Scientist: The target is 8-oxo-dGTP diphosphatase from Betaproteobacteria, and the design is an 86-residue minibinder.

Target sequence: MEGKPRTVVNVAVGILMRADGHYLLTTRPSDKDYGGYWEFPGGKLEIGETVEQALRRELQEEIGITIGQAYNLRVDMVDYPHALVRLHFCKVLDWAGELTMREGQDFVWTQLPCQASPILPGTLPVLAWLENMPADHNDAA

Starting design: MKLNYTVKELKKMSAKELDKLADELLDYMENVEDPSEEDKQGVYLTLLRIFWQAKDEDILEKIYKRSYKIPGGELGRIVKKAYEQR

Modelled complex:
């Protein structure tokens, strides 16, 4: 048992930024681990998908938008007892369609520091990192 | 005690003040029993913000090493990621 490689789960995560400097957070479904915790929207890659393909599919399915270009921003490794999760954070500055929460999520557009609570622990490092970026990143798009 | 400091508040602090604050927050986590989620996340966010503000490698290494002594392992995992990506 000990010594076997753990499965690596790849997840695409969308950091949607409005021109007014607000970021989109959504809640996890109440029937999942960390139900009701705030996170950036996204989902697991399917076999054969690139990160951008997965993100485009997931955001259409979950929140009803078609994203423009996704810019690779950072990759985080999160070490859970039963899985190693690779989070691919992509910046998204532009999309078509109206936000529609198709999976029963709550959502908020928030400036930083984020007032939504509680936040998924794996999301805290990227939020703190975004808070320390130069202010002109908030004017993008 | 105050557990959640903003980036604006931390930018006003000297390296010595940041070092003292990190010690106080780590001491709090080492000694507290059953803290609320709000209090834990306040500490987690403040320590992560210190990681991005501090220029002093000794402060960063201290936070990294002491975070693994906190029961439950959650803080250690959060801080390890920040430390490795700095």
């Amino acid at each position: 048992m000990e010594g076997k490689p753990r499965t690596v789960v790849n997840v695409a995560v969308g950091i949607l930024m409005r021109a007014d400097g607000h970021y989109l957070l959504t809640t996890r479904p109440s029937d999942k681990d960390y139900g009701g915790y705030w996170e950036f929207p996204g989902g697991k890659l399917e076999i054969g998908e690139t990160v951008e393909q997965a993100l485009r599919r997931e955001l259409q399915e979950e929140i009803g938008i078609t994203i423009g270009q996704a810019y690779n921003l950072r990759v985080d490794m999160v070490d859970y007892p039963h899985a190693l999760v690779r989070l691919h954070f992509c910046k998204v500055l532009d999309w078509a369609g109206e936000l529609t929460m198709r999976e029963g999520q709550d959502f908020v557009w928030t400036q930083l520091p984020c007032q939504a609570s509680p936040i998924l622990p794996g999301t805290l490092p990227v939020l703190a990192w975004l808070e320390n970026m130069p202010a002109d990143h908030n004017d993008a798009a | 005690m105050k557990l959640n400091y903003t980036v604006k508040e931390l930018k006003k602090m000297s390296a010595k003040e940041l070092d003292k604050l990190a010690d106080e927050l780590l001491d709090y986590m080492e000694n507290v029993e059953d803290p609320s989620e709000e209090d834990k996340q306040g500490v987690y966010l403040t320590l992560l913000r210190i990681f991005w503000q501090a220029k002093d490698e000794d402060i960063l290494e201290k936070i990294y090493k002491r975070s693994y002594k906190i029961p439950g392992g959650e803080l250690g995992r959060i801080v390890k990621k920040a430390y490795e990506q700095r």

How does the binder sit?

Colleague: Its third helix lies along the target's Pro118 to Asn132 stretch, while its fifth reaches the target's Pro121, Pro125 and the strand around Asp76. All structures and binding changes here are computed, and none is confirmed by measurement.

Scientist: Each trial makes a swap in the parent sequence, the best design so far. Take L48I. The binder's Leu48, in helix 3, rests on the target's Leu124, Pro125 and Ala128.

Colleague: That is predicted to impair binding greatly. Isoleucine reaches the same residues, so the contacts don't explain it. Perhaps branching near the backbone fits this spot poorly.

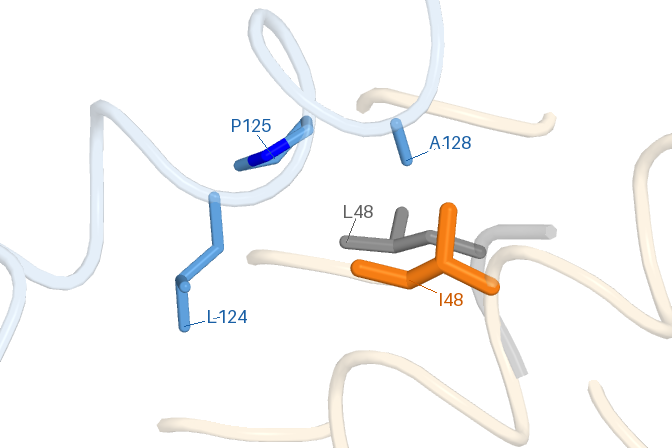
L48I beside the target's Leu124, Pro125 and Ala128, with the old side chain gray, the new one orange and target residues blue. The close-ups each come from a single predicted structure, whose polar contacts are dashed; the text goes by what most predictions agree on, which may be fewer bonds.

Scientist: What about I78W? The binder's Ile78, in helix 5, touches the target's Pro125.

Colleague: It is expected to hurt. Tryptophan spreads over the target's Pro121, Leu124 and Pro125, but the binder's Tyr44 loses Leu124 and its Glu74 loses Pro121. The large ring probably crowds out its neighbors.

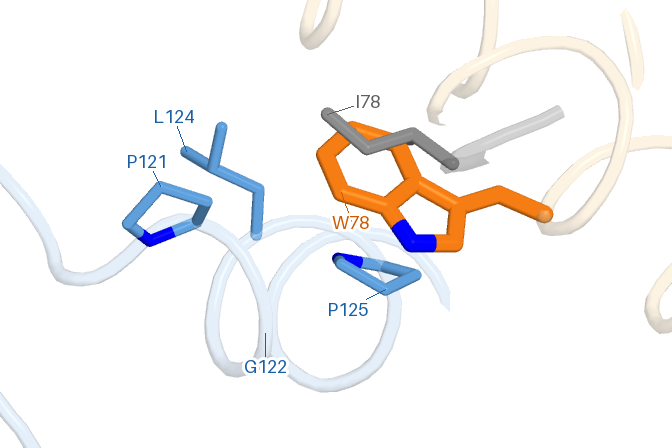
I78W with the target's Pro121, Gly122, Leu124 and Pro125.

Scientist: The binder's Gln41, in helix 3, meets the target's Pro118, Ile119 and Leu124 and hydrogen-bonds to Ile119's backbone. How does Q41M fare?

Colleague: The calculation strongly disfavors it. Methionine touches only Ile119, though the binder's Glu37 gains a hydrogen bond to the target's Tyr37. Losing the amide's backbone bond and the surrounding packing is the likely cost.

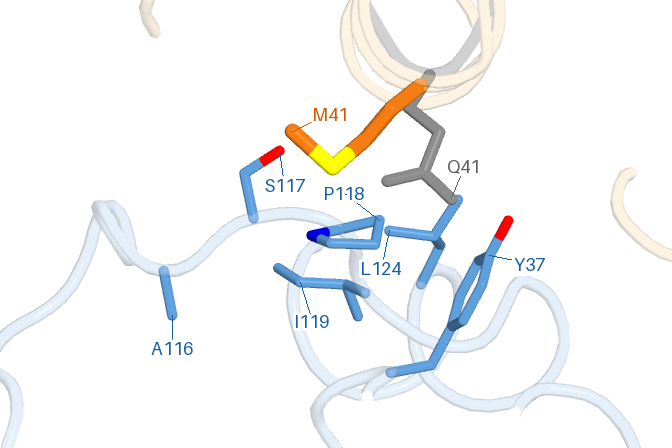
Q41M with the target's Tyr37, Pro118, Ile119 and Leu124.

Scientist: And L45F? The binder's Leu45, a turn along, leans on the target's Leu124.

Colleague: It is predicted to be harmless, with no real gain, so leucine stays. Phenylalanine adds the target's Ile119 and Leu127, suggesting room for a larger hydrophobic group but little reward for it.

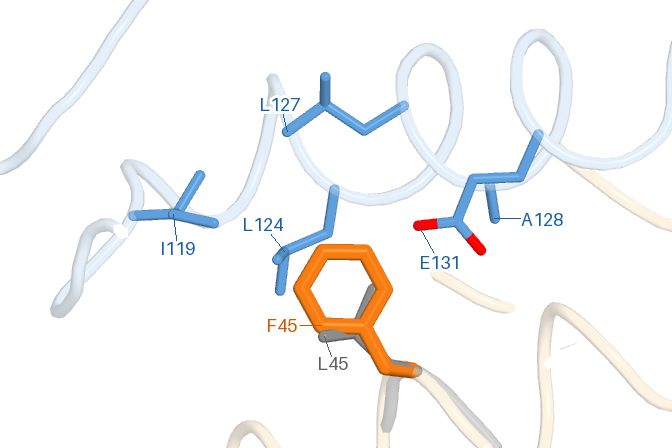
L45F with the target's Ile119, Leu124 and Leu127.

Scientist: In helix 5, the binder's Glu74 lies against the target's Pro121. What does E74L do?

Colleague: Predicted binding is about the same, and the swap is not kept. Leucine still meets Pro121, while contacts elsewhere shift. The negative charge seems dispensable.

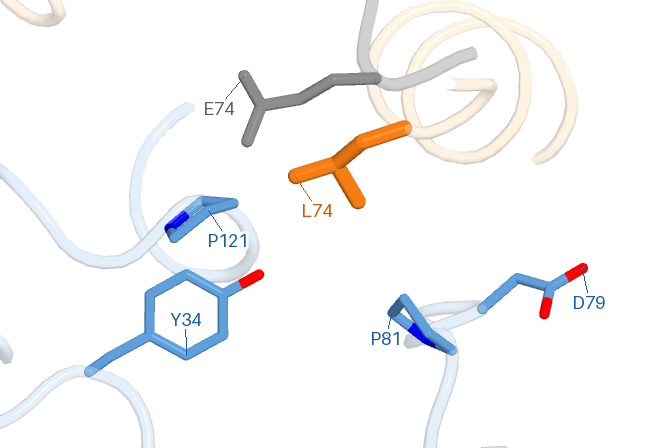
E74L with the target's Tyr34, Asp79, Pro81 and Pro121.

Scientist: Back to the binder's Leu48, on the target's Leu124, Pro125 and Ala128. What about L48M?

Colleague: That is predicted to be very harmful. Methionine keeps only Pro125, and the binder's Gln41 loses Leu124, although its Trp52 gains a hydrogen bond to Pro125's backbone. As with isoleucine, being hydrophobic seems insufficient without leucine's shape.

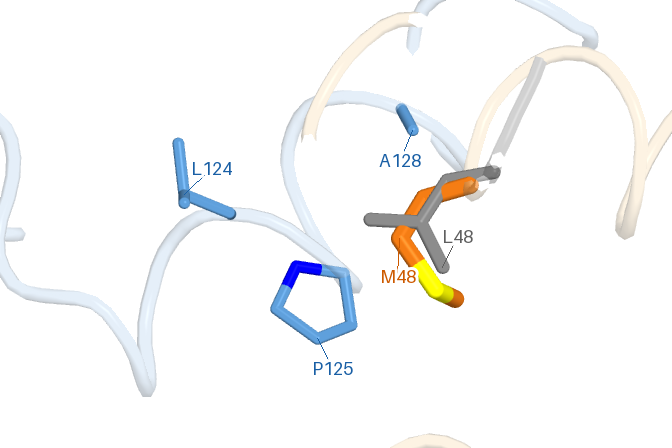
L48M with the target's Leu124, Pro125 and Ala128.

Scientist: Q41I replaces the binder glutamine that contacts the target's Pro118, Ile119 and Leu124. What happens?

Colleague: It is expected to hurt badly. No reliable bound arrangement emerges, so there are no contacts to read. Like methionine, isoleucine lacks a side-chain amide to bond with Ile119's backbone, which may account for both results.

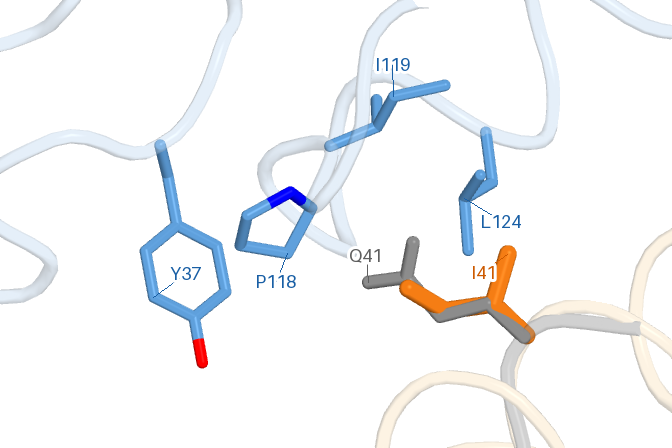
Q41I laid onto the parent sequence's pose, with the target's Tyr37, Pro118, Ile119 and Leu124.

Scientist: The binder's Trp52, in helix 3, covers the target's Ala128, Trp129 and Asn132. How about W52V?

Colleague: It is predicted to improve binding and enters the parent sequence. Valine keeps those partners. The binder's Val7 gains the target's Asn132, and its Glu37 gains Pro118 and a hydrogen bond to Tyr37, while some contacts lapse, including binder Leu48 with target Ala128. A smaller side chain may let the helices settle together more comfortably.

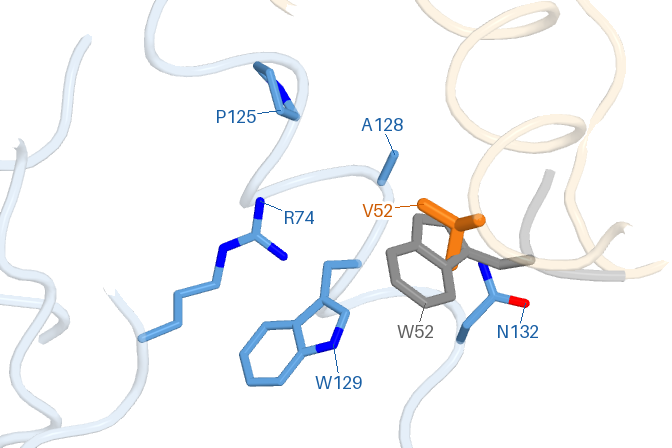
W52V with the target's Ala128, Trp129 and Asn132.

Scientist: And Y68K? The binder's Tyr68, in helix 4, has no consistent contact with the target.

Colleague: The calculation is indifferent, so tyrosine remains. Lysine finds no lasting partner either, presumably because the position lies outside the interface.

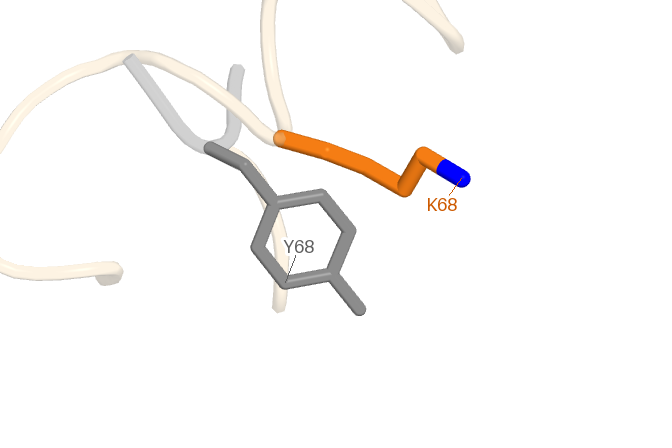
Y68K, with no target residue near enough to draw.

Scientist: The binder's Leu48 now rests on the target's Leu124 and Pro125. What does L48S do?

Colleague: It is strongly disfavored by the calculation. Serine only grazes those residues and Ala128, and the binder's Val7 loses the target's Asn132. A small polar group probably leaves unfilled the hydrophobic patch that leucine matches.

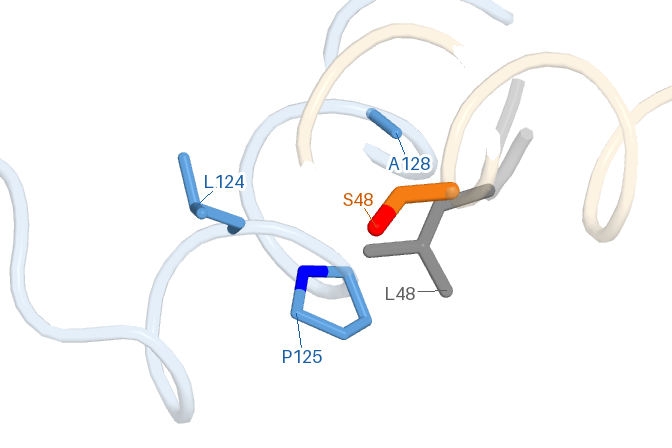
L48S with the target's Leu124, Pro125 and Ala128.

Scientist: The binder's Glu74 now hydrogen-bonds to the target's Tyr34 besides touching Pro121. What about E74R?

Colleague: That is predicted to impair binding. Arginine keeps both interactions, but the binder's Arg77 loses the target's Asp79. Since neutral leucine is tolerated, the trouble may be added length or positive charge beside Arg77.

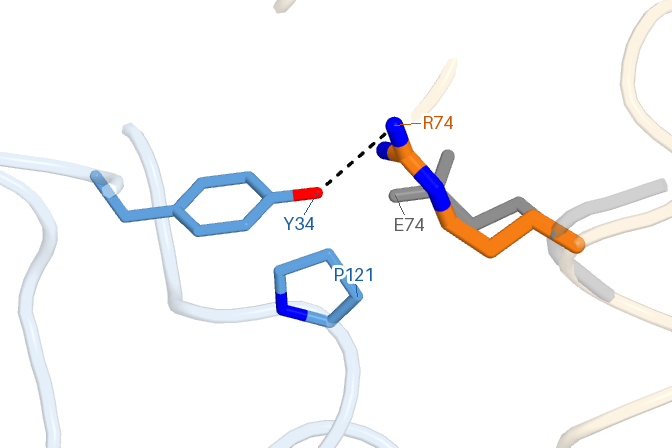
E74R with the target's Tyr34 and Pro121.

Scientist: In helix 5, the binder's Lys81 currently touches the target's Met77 and Leu84. How does K81D fare?

Colleague: It is expected to make little difference and is not carried forward. Aspartate retains only Met77. Tolerance of a reversed charge suggests that lysine's charge contributes little overall.

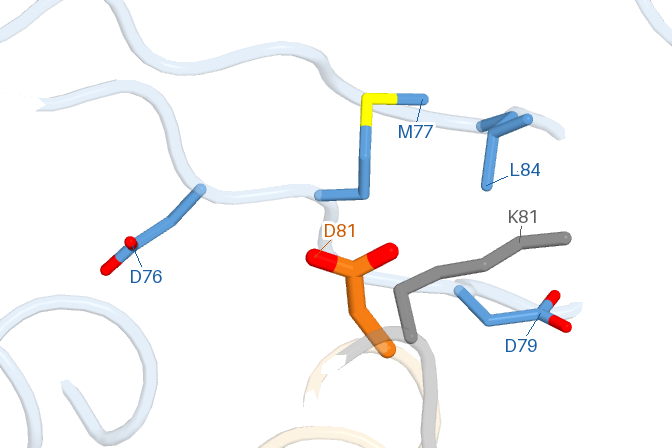
K81D with the target's Asp76, Met77, Asp79 and Leu84.

Scientist: And Q53V? The binder's Gln53, in helix 3, just brushes the target's Asn132.

Colleague: The calculation favors it, so it joins W52V in the parent sequence. Valine is equally peripheral. Elsewhere, the binder's Thr6 reaches the target's Pro113, its Val7 backbone hydrogen-bonds to Glu131 and its Lys11 to Asn132, while its Glu37 loses Pro118. The benefit may be indirect, through better seating of the binder's N-terminal region.

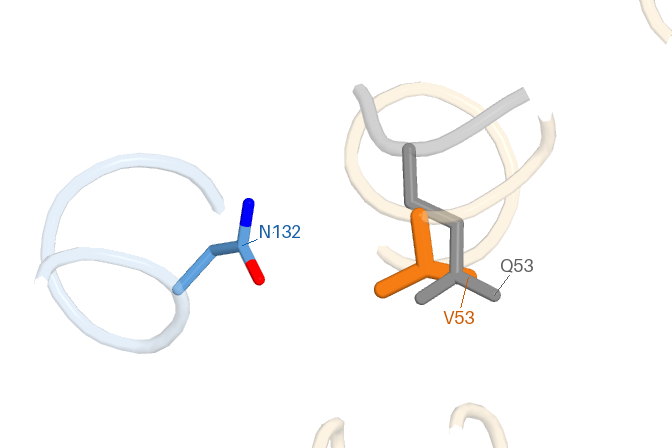
Q53V with the target's Asn132.

Scientist: The binder's Arg49, in helix 3, lies against the target's Ala128 and forms a salt bridge with Glu131. What about R49P?

Colleague: It is predicted to impair binding severely, and the binder cannot be placed with confidence. Proline cannot form the salt bridge and probably distorts the helix; this trial cannot separate those effects.

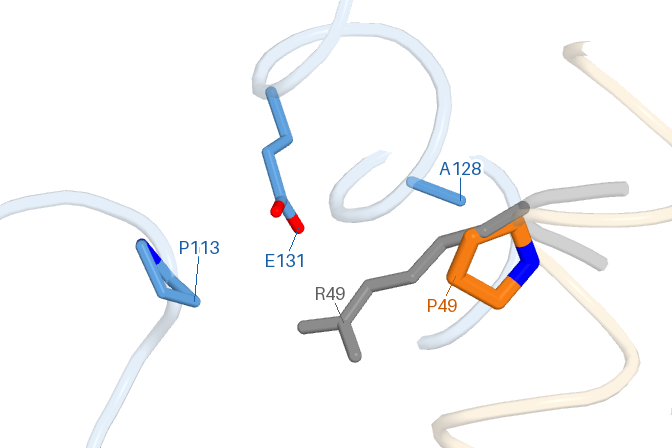
R49P laid onto the parent sequence's pose, with the target's Pro113, Ala128 and Glu131.

Scientist: The binder's Lys81 now touches the target's Asp76 and Met77 and hydrogen-bonds to Val75's backbone. What does K81V do?

Colleague: It is expected to help, and the parent sequence takes it up. Valine nestles against the target's Asp76, Val78 and Pro125, and the binder's Gln85 gains a hydrogen bond to Asp76. A compact nonpolar group seems to suit this gap between strand and helix better than either charge.

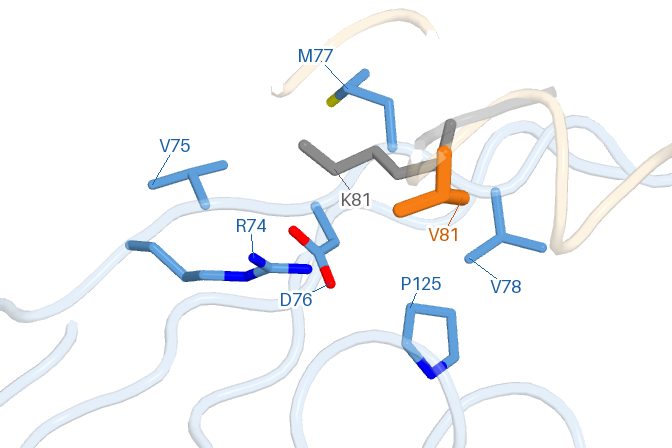
K81V with the target's Val75, Asp76, Met77, Val78 and Pro125.

Scientist: The binder's Glu37, in helix 3, touches and hydrogen-bonds to the target's Tyr37. How about E37K?

Colleague: It is predicted to be harmless but no better, so glutamate stays. Lysine meets the target's Tyr37 and Pro118 without that bond, while the binder's Gln41 trades Pro118 for Ser117 and a hydrogen bond to Ala116's backbone. The gains and losses may cancel.

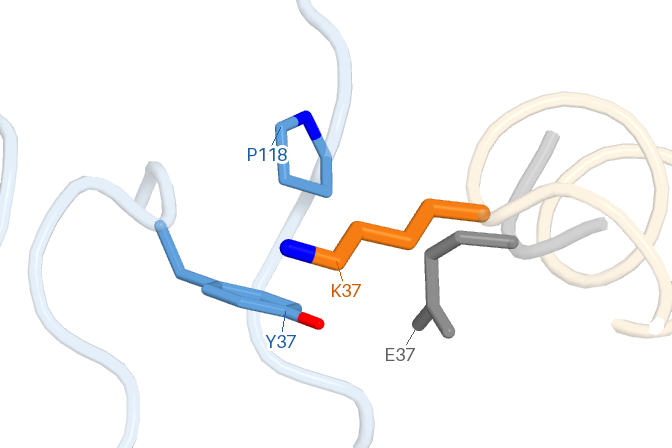
E37K with the target's Tyr37 and Pro118.

Scientist: Which design ranks highest overall?

Colleague: W52V+Q53V+K81V, which is predicted to bind far better than the start, with a confidently modelled interface.

Its sequence: MKLNYTVKELKKMSAKELDKLADELLDYMENVEDPSEEDKQGVYLTLLRIFVVAKDEDILEKIYKRSYKIPGGELGRIVKVAYEQR

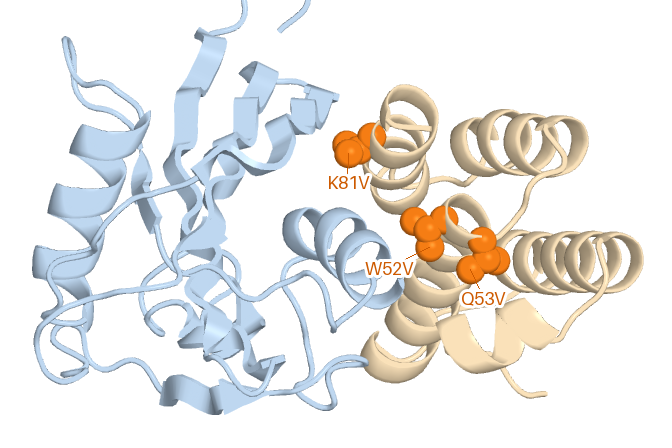
The whole final complex, with the target pale blue, the binder pale orange and the W52V+Q53V+K81V side chains as orange spheres.

Scientist: So what does this target want from a binder?

Colleague: The predictions favor a helix fitted closely to the target's Leu124, Pro125 and Ala128. On the binder, that means leucine at 48, supported by Tyr44 and a hydrophobic residue at 45. Polar anchors flank them: Gln41 for the target's Ile119 backbone, and Arg49 for its Glu131, though only proline tests that arginine.

They also favor compact nonpolar side chains on the binder: valine at 52 and 81, isoleucine at 78, and valine at 53, probably acting indirectly. Positions 37 and 68 tolerate lysine. The calculation argues against reshaping Leu48, removing Gln41's amide, or placing proline at 49, tryptophan at 78 or arginine at 74. A side chain that touches more of this target does not necessarily improve predicted binding.